Student: The target is a pyrin domain-containing protein from Salmoninae, with this sequence: MVISSAQLLNIMEDLDSDGLKRFQWFLTQGVLNDYPPIPKSLLENRDRMDTVDKMVQSYRLDGAVTITLKILEKMNQNSLAGKLKKYI

The starting binder is a nanobody: QVQLVESGGGMVQPGGSLRLSCAASGFISDNVWESWVRRAPGKGPEWVSVIAVETGAISYADSVEGRFTISRDNAKNTLYLQMNSLKPEDTALYYCARWEIGRYGPKKYWGQGTQVTVSS

Here is the predicted structure of the unmutated complex.
Amino acid sequence: MVISSAQLLNIMEDLDSDGLKRFQWFLTQGVLNDYPPIPKSLLENRDRMDTVDKMVQSYRLDGAVTITLKILEKMNQNSLAGKLKKYI
Amino acid sequence: QVQLVESGGGMVQPGGSLRLSCAASGFISDNVWESWVRRAPGKGPEWVSVIAVETGAISYADSVEGRFTISRDNAKNTLYLQMNSLKPEDTALYYCARWEIGRYGPKKYWGQGTQVTVSS
Repeated sequence: MVISSAQLLNIMEDLDSDGLKRFQWFLTQGVLNDYPPIPKSLLENRDRMDTVDKMVQSYRLDGAVTITLKILEKMNQNSLAGKLKKYI
Repeated sequence: QVQLVESGGGMVQPGGSLRLSCAASGFISDNVWESWVRRAPGKGPEWVSVIAVETGAISYADSVEGRFTISRDNAKNTLYLQMNSLKPEDTALYYCARWEIGRYGPKKYWGQGTQVTVSS
């Protein structure tokens, strides 16, 4: 794995508060076929660092990266998705 | 090899209750998630509830929250779904699913499904 949790956090820091809420919503909805949804209670009132930690705990670092790419693309955050892809 | 076998489906009237079971065989690895997924006639699969086996963290789809309860007996390696206040829209084939999130990527296992029919 080339990317670190800190680099993943740098991507997440570019989301505004509405973007973070929407990102977290996607994590809870089960639209990600290869990975289970994260329970809402684990993400409620959590910041970007906590969200990265929960993704890594739930999915391992490589899974967290894969899921972040998928969610950013679903959110039409293609510039951020491109930035994340450059780390890989 | 992991095998998942669902049971407990049947026909009930609206407002009724059913309890589904999913017996798992085989080795349990670290970072395992188990869930119930349903497929209603003419619709795609819909996740219903999920439990993280290691931590006990639970989530429900909005459509079933407050009516359904997921639980697990770790000694028996069995997943349950208690379904109360059943509605005709809960009619579906209910599958037990398991995700194992390991160093070689995710592995997903499915049972064969158990039919739940809610009608008068």

Numbering each chain sequentially, how does the nanobody sit?

Tutor: All structures and binding outcomes here are computer predictions, not measurements. In CDR1, Asn31 hydrogen-bonds to the backbone of target Ser58, and Trp33 rests against target Pro36, Pro39 and Ser58. Framework Trp47 meets target Gln29, Gly30 and Pro37, while CDR2's Val50 and Ser59 touch target Pro37 and Pro39 respectively. In CDR3, Trp99, Ile101 and Pro106 together cover target Asp34, Tyr35, Pro36, Tyr59 and Arg60, and Lys108 hydrogen-bonds to the backbone of target Asn33.

Student: Suppose the binder changes serine 59 to arginine, isoleucine 101 to asparagine and glycine 102 to arginine. On the target, the serine touches Pro39, the isoleucine lies against Tyr35, Tyr59 and Arg60, and the glycine grazes Arg60.

Tutor: This variant is predicted to impair binding, so the starting design stays. It cannot be placed reliably on the target. Lost hydrophobic packing or added positive charge might be responsible, but no single mutation can be blamed.

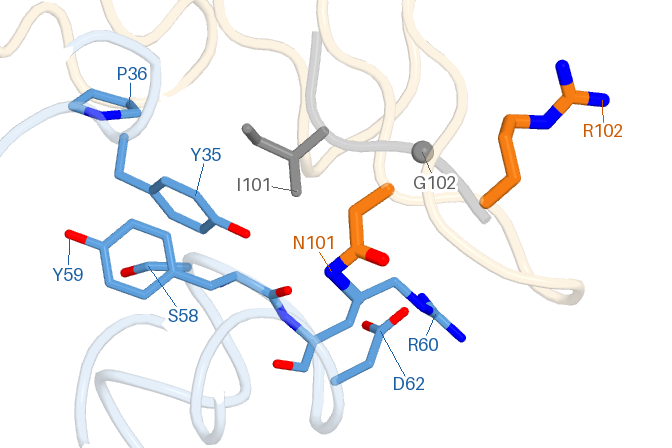
Isoleucine 101 to asparagine and glycine 102 to arginine, with old side chains gray, new ones orange, and target residues including Tyr35, Tyr59 and Arg60 blue. The close-ups each come from a single predicted structure, whose polar contacts are dashed; the text goes by what most predictions agree on, which may be fewer bonds.

Student: What about serine 59 to glycine alone, where the binder meets target Pro39?

Tutor: That is predicted to improve binding, making it the best design so far. Gly59 only brushes the proline, but binder Glu65 gains a salt bridge with target Lys40. Removing the side chain may let the neighboring framework settle closer.

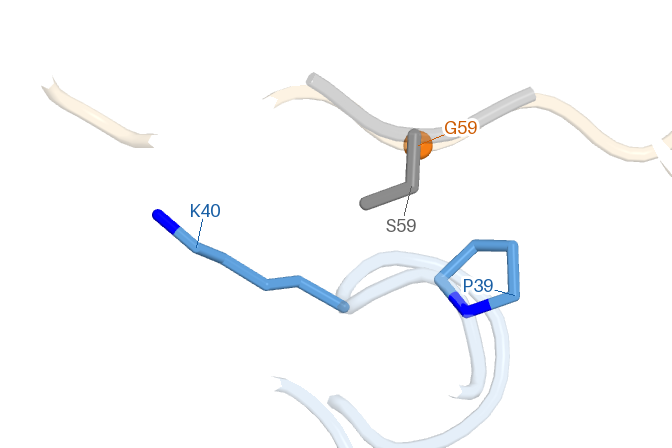
Serine 59 to glycine, beside target Pro39 and Lys40.

Student: Keeping Gly59, what does asparagine 31 to threonine do? The asparagine hydrogen-bonds to the backbone of target Ser58.

Tutor: It is predicted to diminish binding and is dropped. Thr31 hardly reaches that serine, although binder Trp33 picks up a bond to its backbone. Threonine is probably too short to reproduce asparagine's bond.

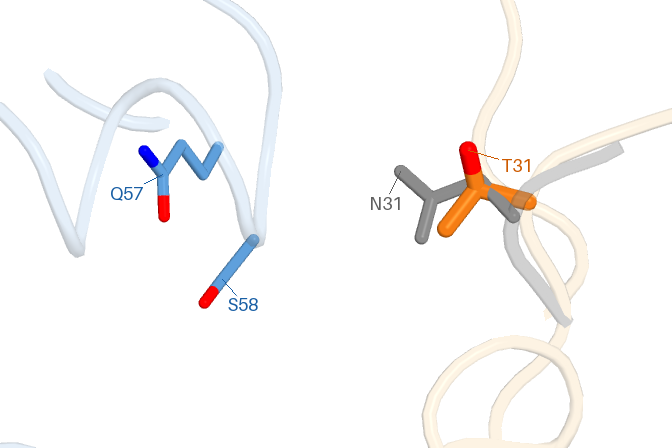
Asparagine 31 to threonine, with target Gln57 and Ser58.

Student: And glycine 102 to serine, at the fringe of target Arg60?

Tutor: Predicted binding is about the same, so glycine stays. Ser102 remains peripheral, and a new hydrogen bond from binder Trp99 to the backbone of target Asp34 brings no evident benefit.

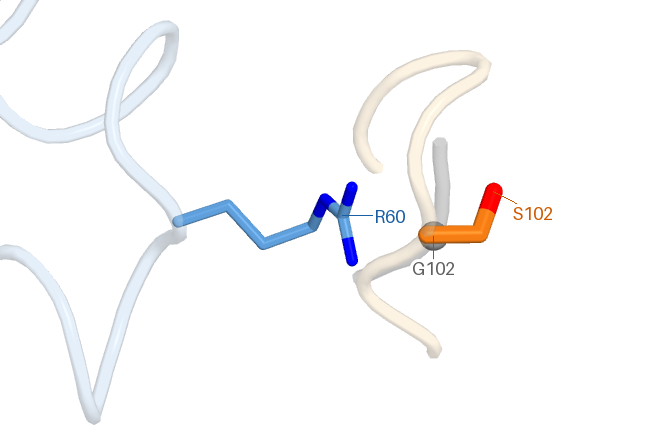
Glycine 102 to serine, near target Arg60.

Student: Binder Arg103 skims target Arg60 and Asp62. What follows from arginine 103 to serine?

Tutor: Little change in binding is expected, and the mutation is left out. Serine skims the same pair, suggesting that the long, charged side chain contributes little.

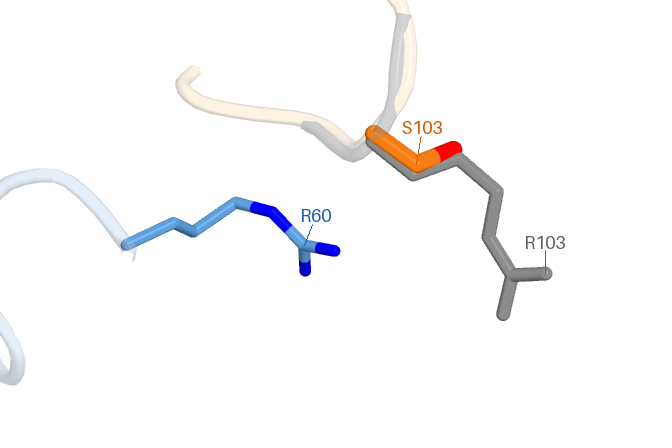
Arginine 103 to serine, near target Arg60.

Student: How about tryptophan 99 to isoleucine? The tryptophan covers target Asp34, Tyr35 and Pro36, and in this design hydrogen-bonds to the backbone of target Asn33.

Tutor: Modelled binding holds steady, so the best design so far stands. Isoleucine keeps the packing without the bond, while binder Val50 eases off target Pro37. Neither the ring nor its bond appears essential.

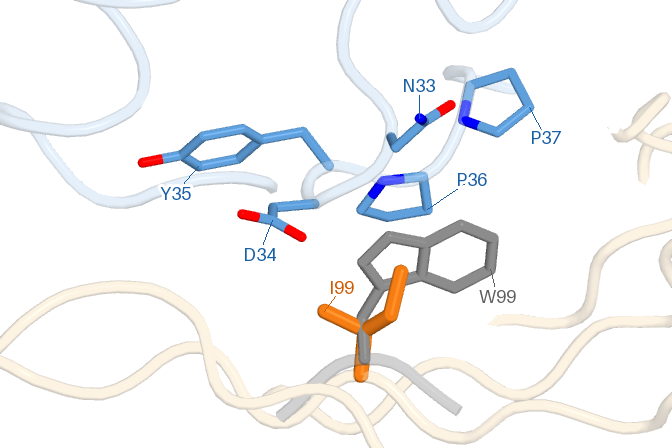
Tryptophan 99 to isoleucine, along target Asn33 through Pro37.

Student: And tryptophan 99 to methionine, against that same target loop?

Tutor: Binding is predicted to stay level, and methionine is not adopted. It lies against only target Pro36, while binder Val50 and Ile101 lose their packing with target Pro37 and Pro36 respectively. This patch seems to tolerate sparser contact.

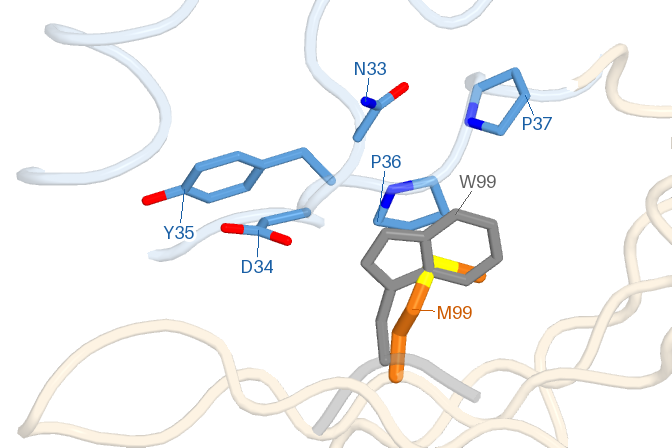
Tryptophan 99 to methionine, along target Asn33 through Pro37.

Student: What does arginine 103 to tyrosine make of the faint contact with target Arg60 and Asp62?

Tutor: It leaves predicted binding essentially unchanged and is set aside. The ring stays just as marginal, apparently finding no surface to settle on.

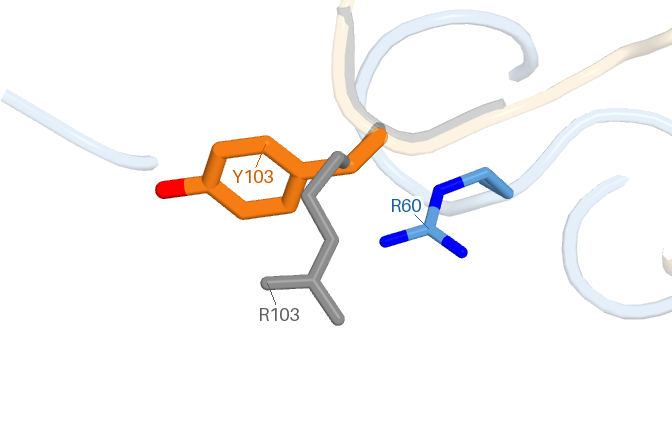
Arginine 103 to tyrosine, near target Arg60.

Student: In CDR2, Ala57 touches target Leu42. What happens with alanine 57 to tryptophan?

Tutor: The mutation is predicted to boost binding and joins Gly59 in the best design so far. Trp57 spans target Leu42, Lys54 and Gln57, and binder Trp99 gains a hydrogen bond to the backbone of target Asp34. The broad ring probably buries helical surface beyond alanine's reach, including the nonpolar stems of lysine and glutamine.

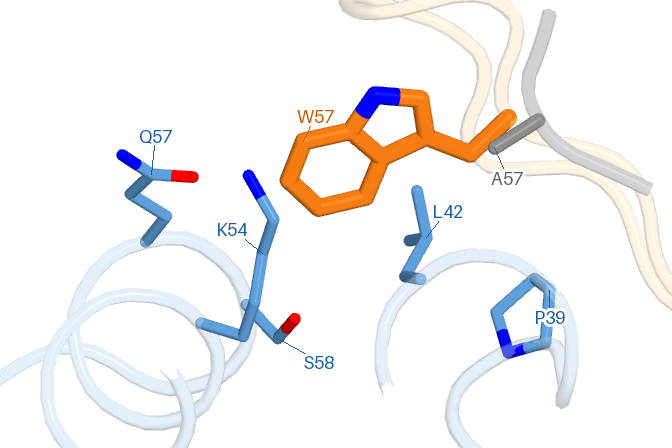
Alanine 57 to tryptophan, with target residues including Leu42, Lys54 and Gln57.

Student: What about tryptophan 33 to asparagine? This tryptophan sits against target Pro36, Pro39 and Ser58, and here also bonds to that serine's backbone.

Tutor: That is predicted to impair binding severely, so Trp33 stays. No dependable bound arrangement emerges. Aromatic rings stack well on prolines, and a small polar amide presumably cannot replace that surface.

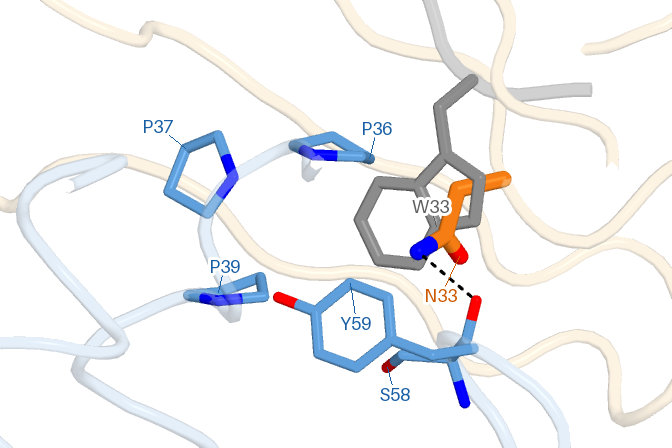
Tryptophan 33 to asparagine, with target residues including Pro36, Pro39 and Ser58.

Student: Another variant combines serine 29 to glycine, alanine 52 to glutamine and glutamate 54 to glutamine. None of the original residues consistently touches the target.

Tutor: The combination is predicted to improve binding, and all three carry forward. The new residues make no lasting contact either. Binder Ile101 loses its packing against target Pro36, and binder Arg103 no longer sits close to the like-charged target Arg60. Reduced repulsion might help, but replacing Arg103 makes little difference in the earlier variants, so the contacts leave this gain unexplained.

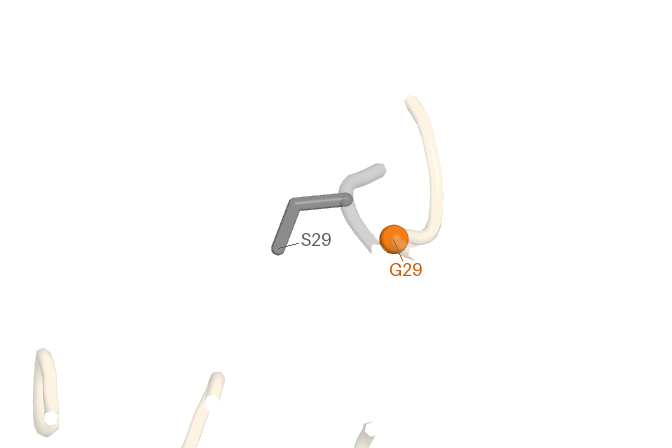
Serine 29 to glycine, with no target residue near enough to show.

Student: What if the hydrogen-bond partner of target Ser58 changes, asparagine 31 to glycine?

Tutor: Glycine is predicted to diminish binding, and Asn31 is retained. Gly31 has no stable hold on the target. Binder Trp33 bonds to the serine's backbone instead, seemingly without making up the loss.

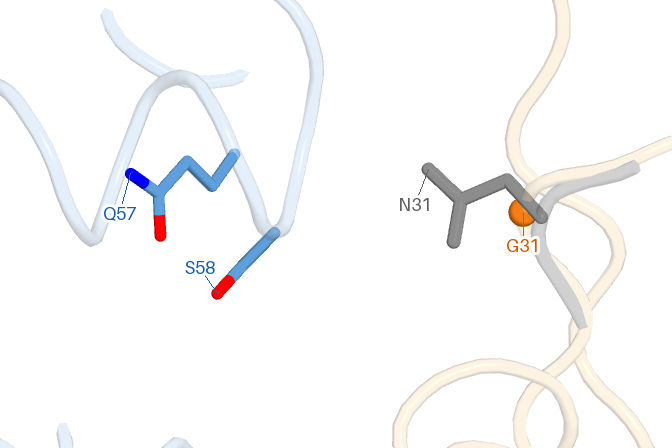
Asparagine 31 to glycine, with target Gln57 and Ser58.

Student: And arginine 103 to alanine, still on the edge of target Arg60 and Asp62?

Tutor: Computed binding hardly moves, so arginine remains. Alanine has the same glancing contacts, which fits a position largely indifferent to its side chain.

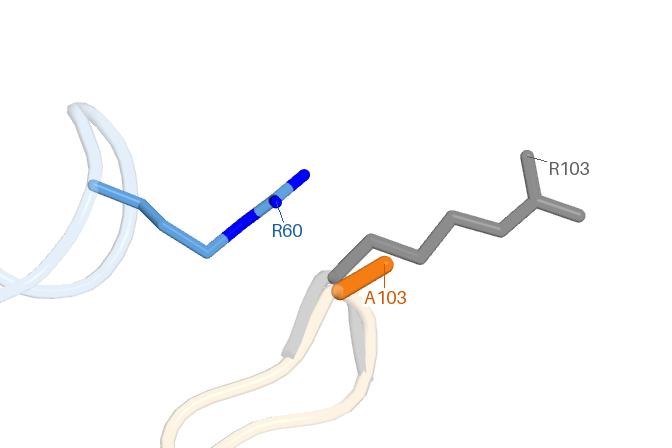
Arginine 103 to alanine, near target Arg60.

Student: Binder Gly102 now grazes both target Arg60 and Asp62. How does glycine 102 to serine fare in this setting?

Tutor: Again no real shift in binding is predicted, and glycine is kept. Serine brushes only target Arg60, while binder Ile101 regains its packing with target Pro36, apparently a minor contact.

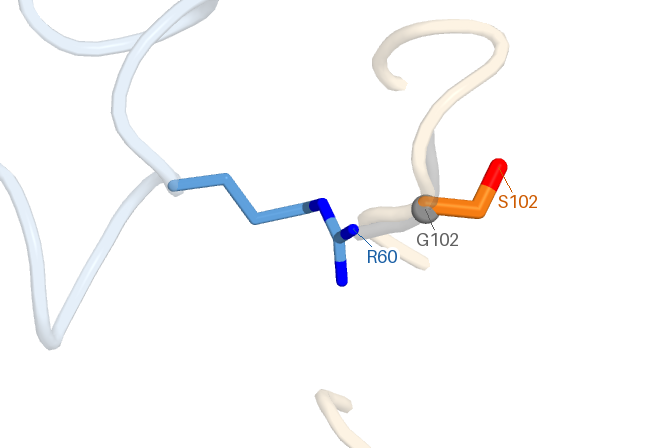
Glycine 102 to serine, beside target Arg60.

Student: What about tryptophan 99 to threonine? The tryptophan currently bonds to the backbone of target Asp34 and leans on target Tyr35 and Pro36.

Tutor: Threonine is predicted to boost binding and enters the best design so far. It rests against target Pro36 alone, and binder Val50 loosens from target Pro37. A compact side chain may help CDR3 settle, but methionine has similar contacts without a gain, so contacts alone don't account for it.

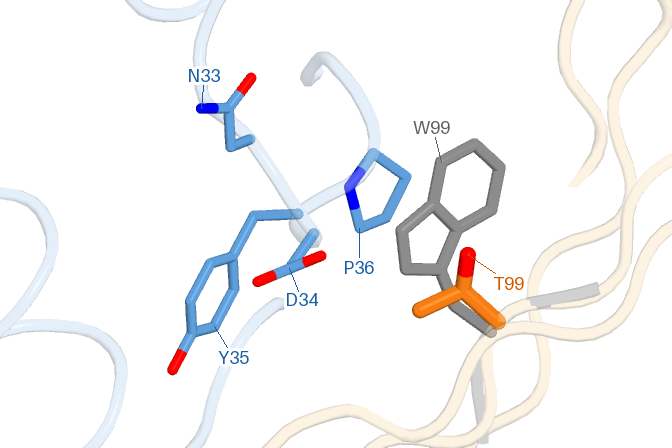
Tryptophan 99 to threonine, along target Asn33 through Pro36.

Student: Take asparagine 31 to tyrosine, arginine 103 to alanine and proline 106 to glutamine together. On the target, the asparagine bonds to Ser58, the arginine skims Arg60 and Asp62, and the proline lies against Asp34 and Tyr35.

Tutor: This variant is predicted to diminish binding sharply and is discarded. Tyr31 trades its bond for packing against target Arg60, while binder Trp33 bonds to the backbone of target Ser58. Ala103 and Gln106 keep their predecessors' contacts. Losing Asn31 is a plausible cause, though losing proline's rigidity could also matter.

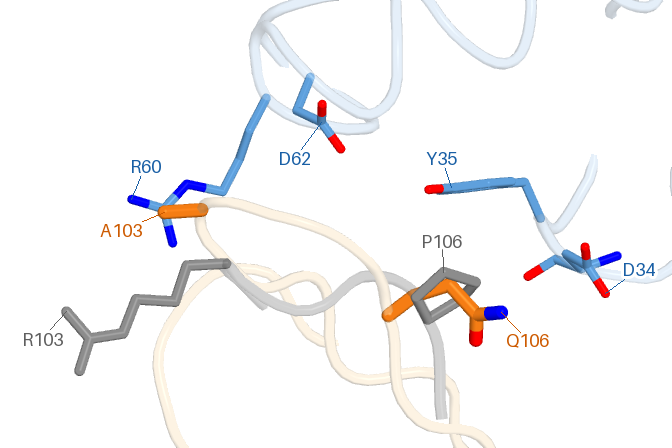
Proline 106 to glutamine and arginine 103 to alanine, with target Asp34, Tyr35, Arg60 and Asp62.

Student: And asparagine 31 to histidine by itself, at that bond to target Ser58?

Tutor: It is predicted to impair binding greatly, so asparagine stays. Like tyrosine, His31 lies against target Arg60, leaving binder Trp33 to bond to the serine's backbone. Asparagine's amide seems to have a reach and geometry that both smaller and larger replacements lack.

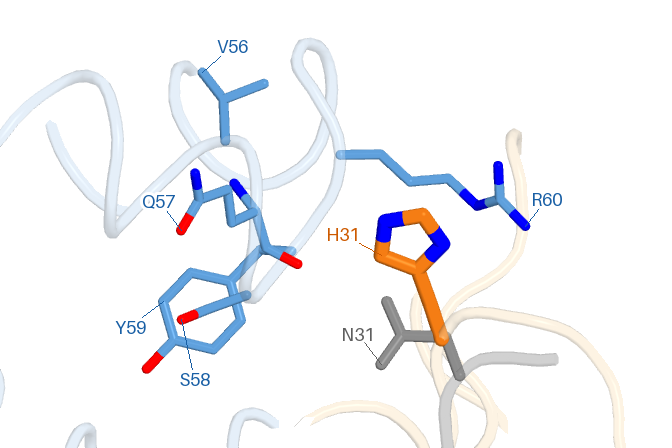
Asparagine 31 to histidine, along target Val56 through Arg60.

Student: What of tryptophan 57 to alanine, isoleucine 58 to threonine and glycine 59 to serine? The tryptophan covers target Leu42, Lys54 and Gln57, and the other two lightly touch target Pro39.

Tutor: The set is predicted to diminish binding substantially, and none is kept. Ala57 merely grazes target Pro39 and Leu42, Thr58 stays marginal, and Ser59 presses against that proline. Undoing two favorable mutations probably explains much of the loss, though the threonine's share is unknown.

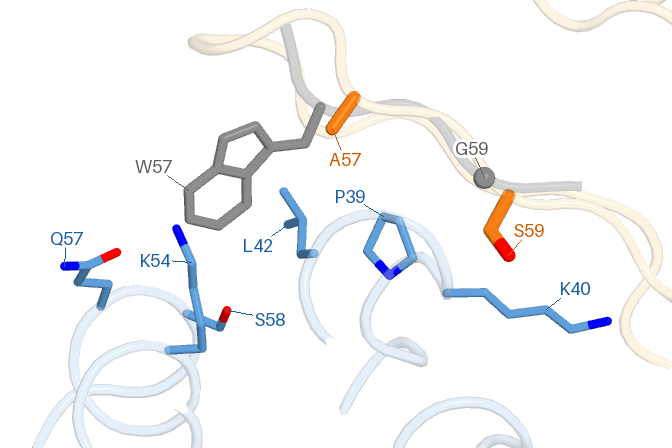
Tryptophan 57 to alanine and glycine 59 to serine, with target residues including Pro39, Leu42, Lys54 and Gln57.

Student: Binder Val50 now only brushes target Pro36, Pro37 and Pro39. What does valine 50 to alanine do?

Tutor: Alanine is predicted to impair binding heavily, so valine remains. Ala50 keeps just a faint touch on target Pro36. Binder Asn31 also loses its bond to the backbone of target Ser58, while binder Trp33 gains one. Valine may support the shape of the binding face despite its scant direct contact.

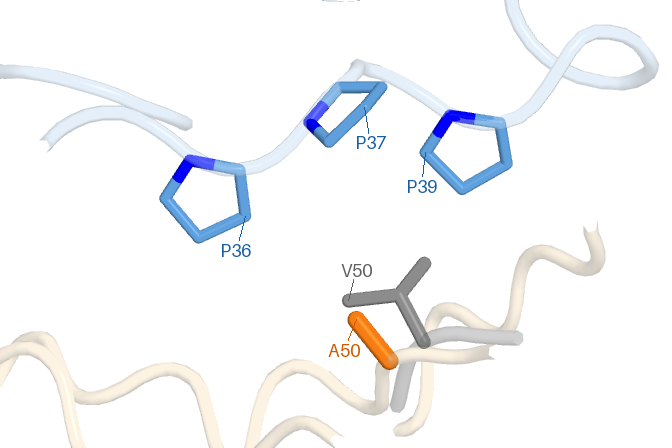
Valine 50 to alanine, facing target Pro36, Pro37 and Pro39.

Student: Which design comes out best overall?

Tutor: The one carrying Gly29, Gln52, Gln54, Trp57, Gly59 and Thr99: QVQLVESGGGMVQPGGSLRLSCAASGFIGDNVWESWVRRAPGKGPEWVSVIQVQTGWIGYADSVEGRFTISRDNAKNTLYLQMNSLKPEDTALYYCARTEIGRYGPKKYWGQGTQVTVSS

Together these mutations are predicted to improve binding greatly over the start, and the interface is modelled with confidence.

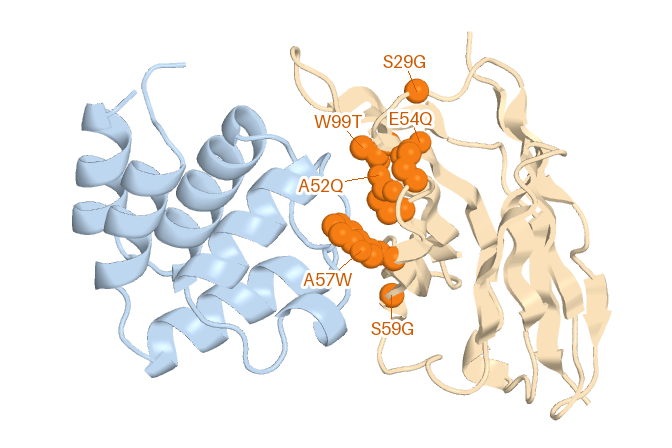
The whole final complex, with the target pale blue, the binder pale orange and side chains that differ from the start as orange spheres.

Student: So what does this target want from a binder?

Tutor: The predictions favor two broad aromatic side chains: Trp33 against target Pro36, Pro39 and Ser58, and Trp57 across target Leu42, Lys54 and Gln57. They also favor Asn31's amide for the backbone of target Ser58, valine at binder position 50, and glycine at 59. Nearby, target Lys40 forms salt bridges with binder Asp62 and Glu65 and a hydrogen bond with the backbone of binder Tyr60.

Nonpolar contacts complete the face, with Trp47 on target Gly30 and Pro37, Ile101 on target Tyr35, Tyr59 and Arg60, and Pro106 on target Asp34 and Tyr35. In the binder, position 99 does best with threonine among the residues tried, 102 accepts serine, and 103 is broadly tolerant. The predictions argue against replacing Asn31, shrinking Trp33, Val50 or Trp57, or combining a polar residue at 101 with arginines at 59 and 102.